# Mutating a nanobody against the phosphocarrier protein HPr

The starting design was a 116-residue nanobody modelled against a mostly helical face of HPr from Chloroflexia. All structures and outcomes here are computed predictions, not laboratory measurements.

Target sequence: MTEATLTITNAVGLHARPAAMFYKKTREFKSKITIQNLSREGGKELPVSPFNLLQMGVLQGHQVRLRADGDDEQAAIEALTQMVADNFGEE

Starting design: QVQLVESGGGLVQPGGRLRLSCAASGFKDRILLAQWYRQSPGTERELVAAIVIDLDVPDYGDSVKGRFTISRDNAKTTVYLEMNSLKPEDTATYYCSANDDRGEYWGRGTQVTVSS

The two are predicted to dock like this:
Amino acid sequence: MTEATLTITNAVGLHARPAAMFYKKTREFKSKITIQNLSREGGKELPVSPFNLLQMGVLQGHQVRLRADGDDEQAAIEALTQMVADNFGEE
Amino acid sequence: QVQLVESGGGLVQPGGRLRLSCAASGFKDRILLAQWYRQSPGTERELVAAIVIDLDVPDYGDSVKGRFTISRDNAKTTVYLEMNSLKPEDTATYYCSANDDRGEYWGRGTQVTVSS
Repeated sequence: MTEATLTITNAVGLHARPAAMFYKKTREFKSKITIQNLSREGGKELPVSPFNLLQMGVLQGHQVRLRADGDDEQAAIEALTQMVADNFGEE
Repeated sequence: QVQLVESGGGLVQPGGRLRLSCAASGFKDRILLAQWYRQSPGTERELVAAIVIDLDVPDYGDSVKGRFTISRDNAKTTVYLEMNSLKPEDTATYYCSANDDRGEYWGRGTQVTVSS
């Protein structure tokens, strides 16, 4: 299992286009990928899905914990980390 | 400009079914993600279902899983919510929401009432 804690810096957070991009990126990997919003009280570790991403309420400045478990777990975490660092291709 | 128009709401008995439609118009970019929300008076708005439009990937809240189906037409301009085995607890105003690369948009809602 590989994990990372990321700060979400894009203006809309994990919502709308960024949520769709994030979910689509996870589909490129075979690992089981979970996300937890660490900035929300009572946040739960949940599978990455369109519903869960929208429901989590991940806003700009929030921290999330990603976990990947599988043969490509490190590649999955690296790719998602880079997507967040690239601000989902936004300015 | 951009519009989302819900239809198909109404009054139905417990155990009944309804099909909601959300017609999208005026979008200049492709729709990426669409959702159904619901809200009853005095409660917080609840996400019911979502769909990643180009992948045709649906997902659901636990309270409706197995009873509701979100889908879209081939032209990707209408989003549906098939509601089966309806319960009084499903009574709410149902709102369609969708986004493209430019923004997020909301419909005005359609009323669903499940009562004897």

Numbering runs sequentially along each chain rather than by an antibody scheme, and residues belong to the nanobody unless assigned to HPr.

In CDR2, D54 formed a salt bridge with HPr's K24, while V52, L55 and V57 together covered HPr's Y23, K24 and P50. D59 hydrogen-bonded to HPr's S49 and the backbone of its F51. CDR1's L33 and Q35 joined framework L47 against HPr's L54. In CDR3, D101 paired with HPr's R17, and E104 hydrogen-bonded to its H15.

Each round mutated the working design, meaning the best so far, and was judged against it.

## Round 1: R30->M and D54->T

These substitutions sharply reduced predicted affinity. R30 had sat near the like charge of HPr's K24, while D54 had paired with it. The variant could not be placed reliably. Losing the salt bridge may have outweighed any relief from repulsion, though the mutations were not separated.

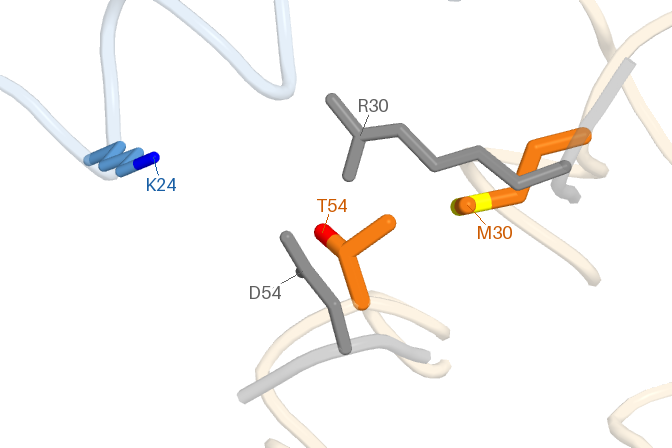
R30->M and D54->T beside HPr's K24, with old side chains gray, new ones orange and target residues blue. Throughout, dashed lines are the polar contacts of just the one model drawn; the text follows the consensus of the predictions, so the two can differ.

## Round 2: L55->F

L55->F yielded a binder predicted to grip HPr far less firmly. Leucine had rested against HPr's K24, and the larger ring also reached its R27. D59 lost its hydrogen bond to HPr's F51 backbone, but these contacts hardly explained so large a drop.

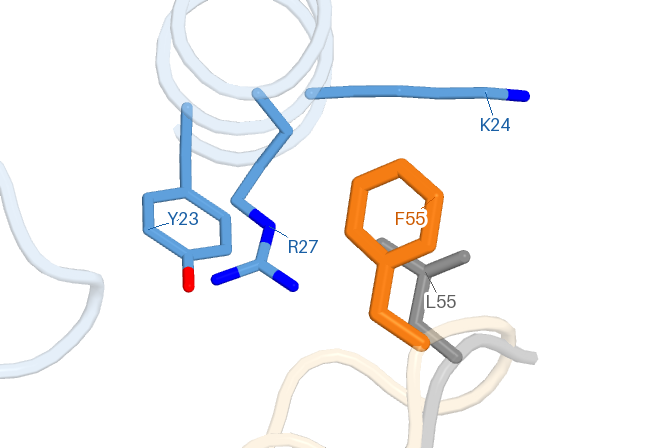
L55->F beside HPr's Y23, K24 and R27.

## Round 3: V57->S and E104->D

This pair weakened modelled binding. Serine replaced valine's nonpolar contact with HPr's Y23 by a hydrogen bond. D104 lost the hydrogen bond to HPr's H15 and only grazed its A16, plausibly because aspartate is a carbon shorter than glutamate.

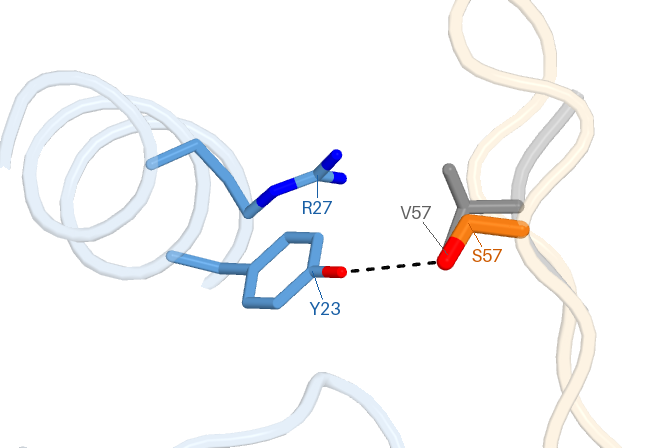
V57->S beside HPr's Y23 and R27.

## Round 4: P58->G

The P58->G substitution was about neutral for predicted affinity and was not kept. Neither residue touched HPr steadily. Elsewhere, L33, A50 and L55 gained contacts with HPr's A16, P50 and Y23 respectively, while D59 lost its bond to the target's backbone.

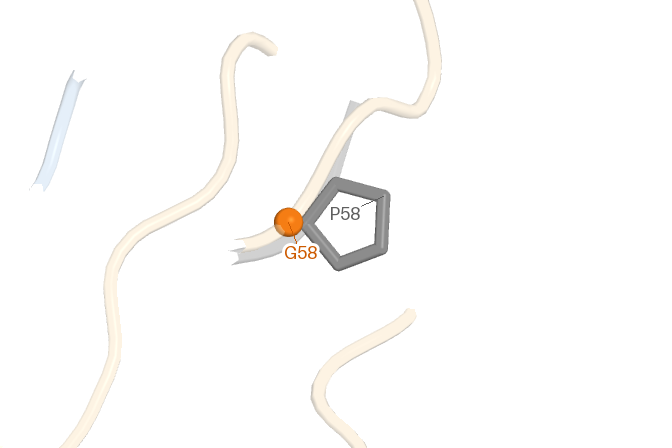
P58->G, with no HPr residue close enough to draw.

## Round 5: D59->N

D59->N gave a much looser predicted grip. Aspartate had hydrogen-bonded to HPr's S49 and F51 backbone; with asparagine, no dependable binding arrangement emerged. The amide is similar in size but uncharged, and trades an accepting oxygen for a donor, which may have suited this site poorly.

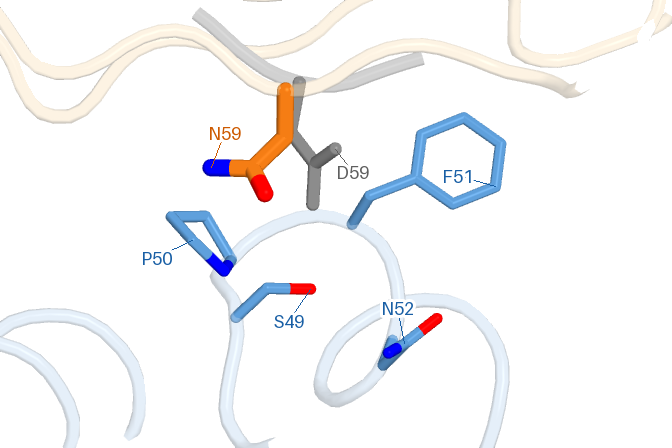
D59->N beside HPr's S49, P50, F51 and N52.

## Round 6: L55->S and D59->E

Together these weakened computed binding. Glutamate preserved aspartate's hydrogen bonds, whereas the small, polar serine gave up leucine's contact with HPr's K24. L32 also left HPr's R17, and L33 shifted from HPr's L54 to its P50. Lost nonpolar contact was a plausible cost.

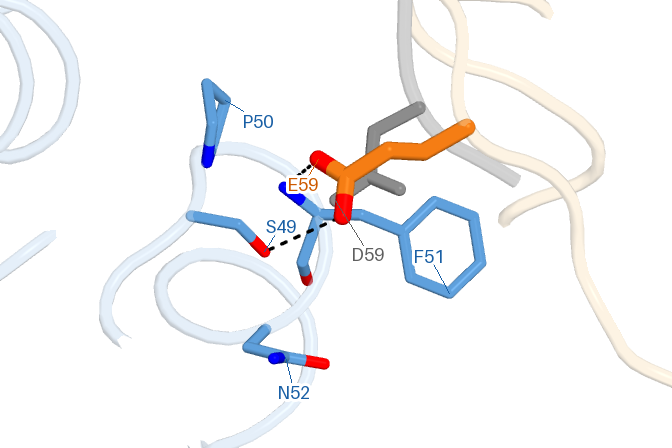
D59->E beside HPr's S49, P50, F51 and N52.

## Round 7: D59->A

The D59->A substitution reduced predicted affinity. Alanine still touched HPr's F51, but its methyl group could not make aspartate's hydrogen bonds, suggesting that polar contact mattered here. The contacts did not reveal why alanine cost less than asparagine.

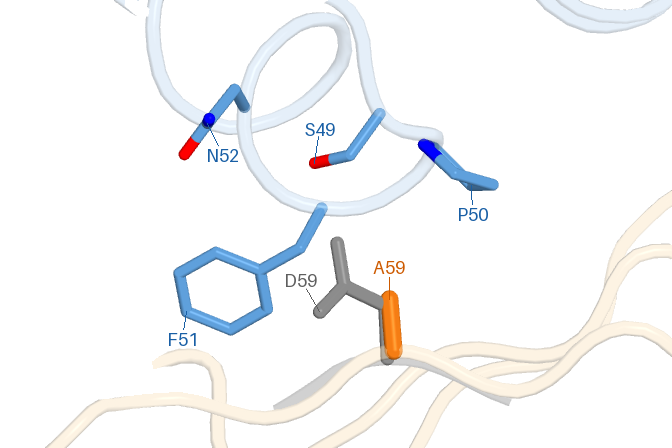
D59->A beside HPr's S49, P50, F51 and N52.

## Round 8: L32->W, D54->A, V57->E and N99->Q

These mutations yielded a binder expected to hold HPr far less firmly. W32 lay against HPr's K24 instead of its R17, and A54 surrendered the salt bridge to that lysine. Q99 stayed against HPr's A16. E57 gained a hydrogen bond to HPr's Y23 and a salt bridge with its R27, but these did not rescue the combination.

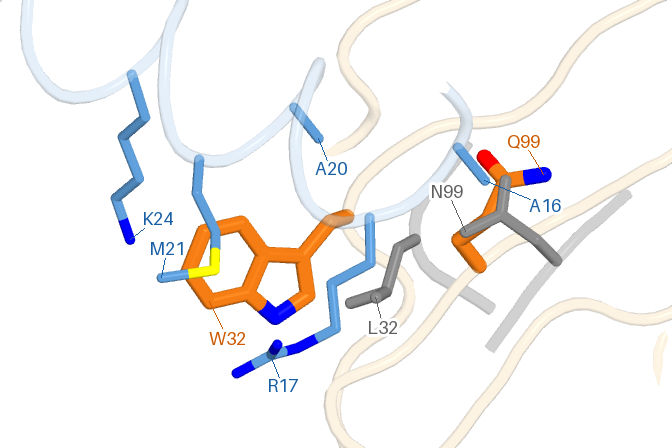
L32->W and N99->Q among HPr's A16, R17, A20, M21 and K24.

## Round 9: E104->Y

E104->Y greatly weakened predicted binding. Glutamate had lain against HPr's H15 and hydrogen-bonded to it, while the tyrosine variant's placement was uncertain. As the shorter aspartate had also lost that contact, both charge and reach probably mattered.

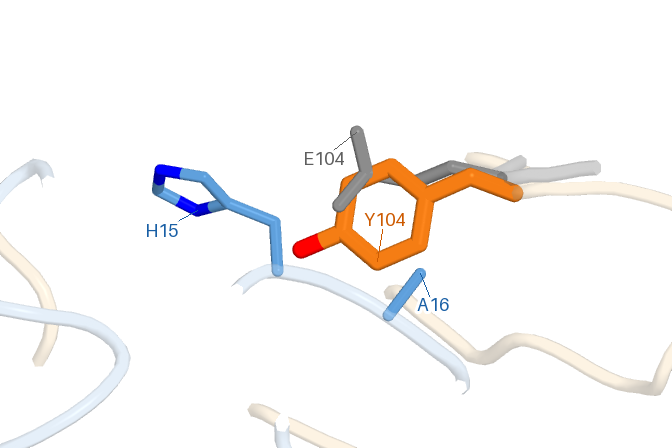
E104->Y beside HPr's H15 and A16.

## Round 10: D54->E, V57->G, D100->N and E104->Y

This set reduced modelled affinity. E54 kept the salt bridge to HPr's K24, G57 only brushed its Y23 and P50, and Y104 no longer engaged its H15. Position 100 made no steady contact either way. The other mutations apparently softened tyrosine's penalty, perhaps through the new contacts at L33 and A50.

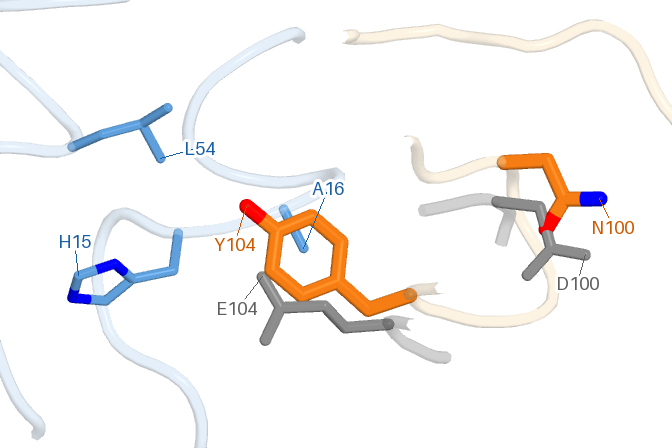
E104->Y and D100->N with HPr's H15, A16 and L54.

## Round 11: D54->E, L55->F, D56->P and N99->S

This combination gave a firmer predicted grip and became the working design. E54 retained the salt bridge to HPr's K24, F55 extended from that lysine to HPr's R27, and S99 stayed against its A16. Position 56 made no steady contact, though proline may have stiffened the loop.

Elsewhere, L33 gained HPr's A16 and A50 gained its P50 and F51. V57 loosened from HPr's Y23, D59 lost its backbone hydrogen bond and D101 its salt bridge. No single mutation could be credited, and since L55->F alone had done badly, its effect seemed to depend on its companions.

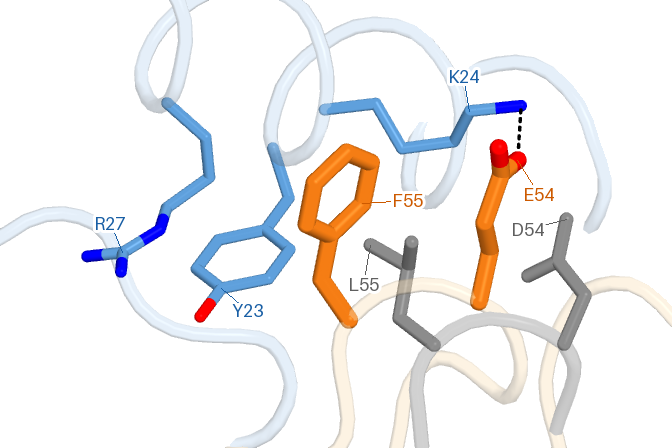
L55->F and D54->E beside HPr's Y23, K24 and R27.

## Round 12: D29->S and V57->T

These mutations strengthened predicted binding and were carried forward. Position 29 had no steady contact before or after, and threonine, like valine, only skimmed HPr's Y23 and P50. F55 now also lay against HPr's Y23, so the benefit may have been indirect.

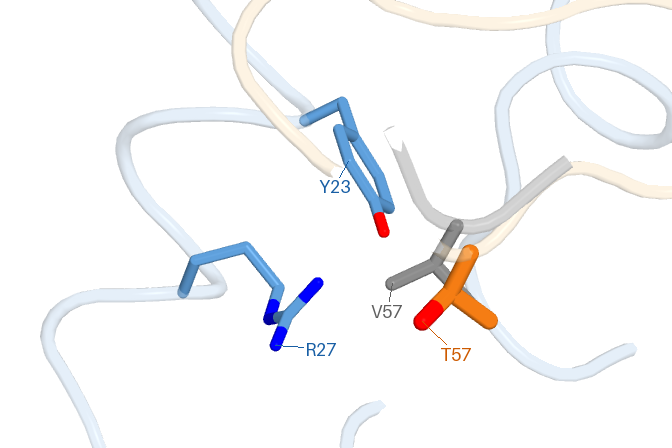
V57->T beside HPr's Y23 and R27.

## Round 13: L32->Y and E104->M

These substitutions greatly reduced computed affinity. Tyrosine preserved leucine's contact with HPr's R17, but nonpolar methionine lost the hold on its H15. That loss was the likelier cause, given the earlier replacements of E104.

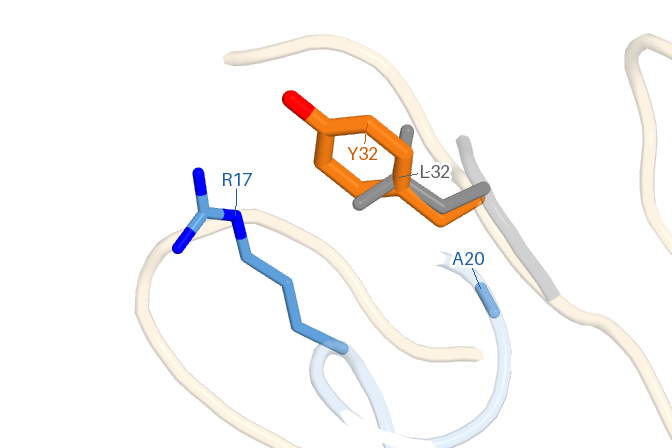
L32->Y beside HPr's R17 and A20.

## Round 14: L33->V, A50->V, V52->I and D59->E

The resulting binder was predicted to grip far less firmly. The shorter V33 lost HPr's L54, which the larger V50 now reached, and I52 lost HPr's Y23. E59 kept the bond to HPr's S49 and regained the one to its F51 backbone, while S99 left HPr's A16. Though each was conservative, together the changes may have upset a close fit.

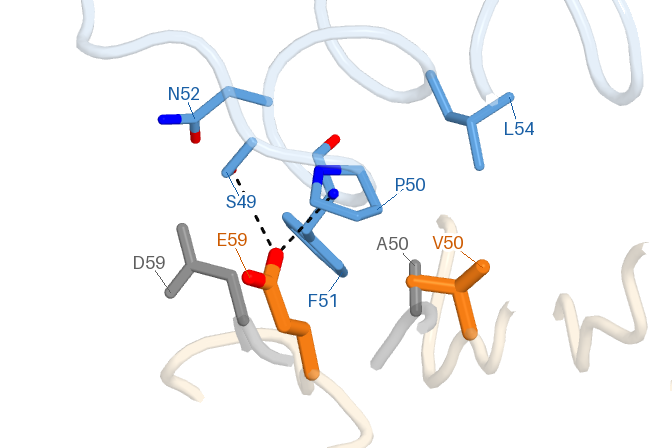
D59->E and A50->V among HPr's S49, P50, F51, N52 and L54.

## Round 15: A50->W and T57->D

This pair severely weakened modelled binding. A50 had nestled against HPr's P50 and F51, T57 had made only glancing contact, and the variant found no reliable placement. Tryptophan was perhaps too bulky, though the new charge at 57 could also have contributed.

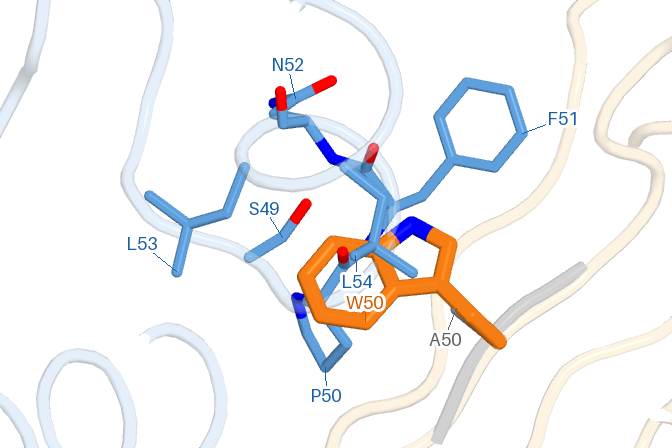
A50->W laid onto the earlier design's pose, beside HPr's S49 through L54.

## Round 16: L33->R, T57->R, D59->Y and D100->Q

These substitutions sharply reduced predicted affinity. The complex was too uncertain to assign new contacts. Arginine put a charge where L33 had met HPr's nonpolar A16 and L54, and tyrosine removed the carboxylate bonded to its S49. Either could have hurt, as could the changes at the more peripheral 57 and 100.

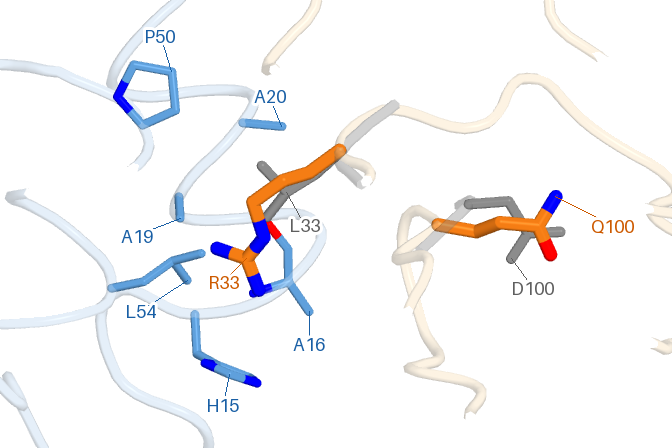
L33->R and D100->Q laid onto the earlier design's pose, near HPr's H15, A16, A19, A20, P50 and L54.

## Round 17: L32->E and D101->N

These mutations loosened the predicted grip. E32 formed a salt bridge with HPr's K24 but abandoned leucine's contact with its R17, which N101 now scarcely reached. Leaving that arginine uncovered may have cost more than the new pairing returned.

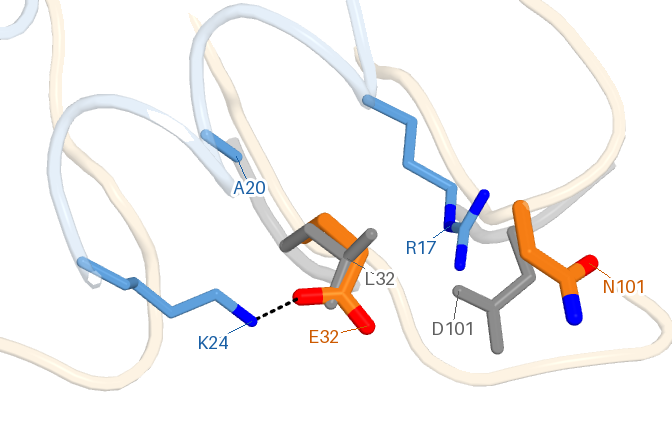
L32->E and D101->N beside HPr's R17, A20 and K24.

## Round 18: P58->G

P58->G strengthened predicted binding and was kept. Position 58 still made no steady contact, but neighbouring D59 regained its hydrogen bond to HPr's F51 backbone while sitting less snugly against its S49. The same mutation had been neutral in round 4, so glycine's flexibility may have helped only in the remodelled loop.

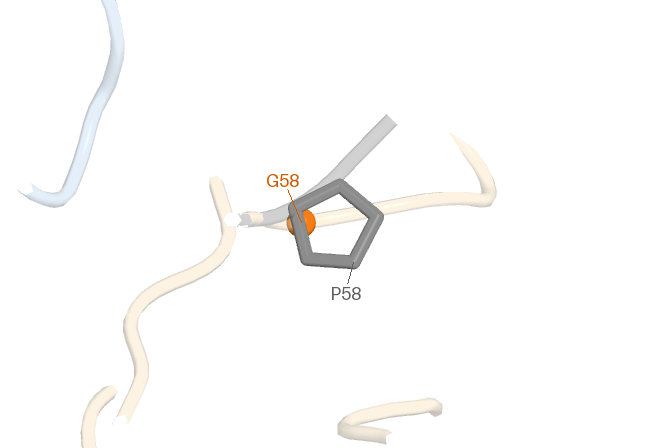
P58->G, with no target residue near enough to show.

## The final design

The best design came from round 18 and was predicted to bind far better than the start. It carried D29->S, D54->E, L55->F, D56->P, V57->T, P58->G and N99->S.

Final sequence: QVQLVESGGGLVQPGGRLRLSCAASGFKSRILLAQWYRQSPGTERELVAAIVIEFPTGDYGDSVKGRFTISRDNAKTTVYLEMNSLKPEDTATYYCSASDDRGEYWGRGTQVTVSS

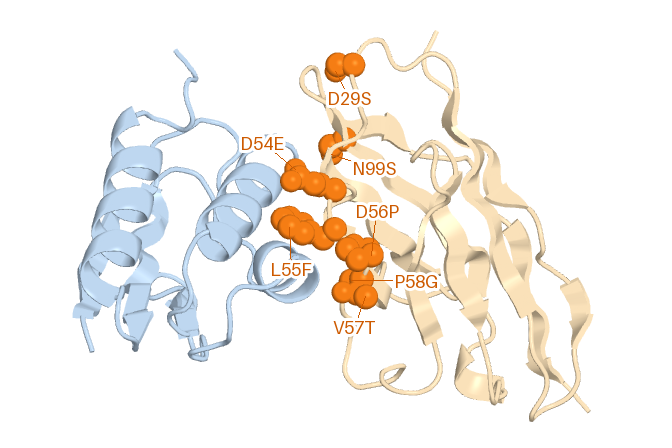
The whole final complex, with HPr pale blue, the nanobody pale orange and side chains that differ from the start as orange spheres.

## What HPr wants from a binder

The predictions favored a closely fitted nonpolar centre, with L33, L47, a small A50 and V52 covering HPr's A16, A20, P50, F51 and L54. Around it they favored acidic side chains: one at 54 for HPr's K24, aspartate at 59 for its S49 and F51 backbone, and glutamate at 104 for its H15. L32 and D101 covered HPr's R17.

Phenylalanine at 55, spanning HPr's Y23, K24 and R27, was favored only alongside other mutations, as was glycine at 58. Designs fared worse when they removed the acids at 54, 59 or 104, shortened E104, brought bulk or charge into the centre, or uncovered HPr's R17, although many of those changes were tried only in combination.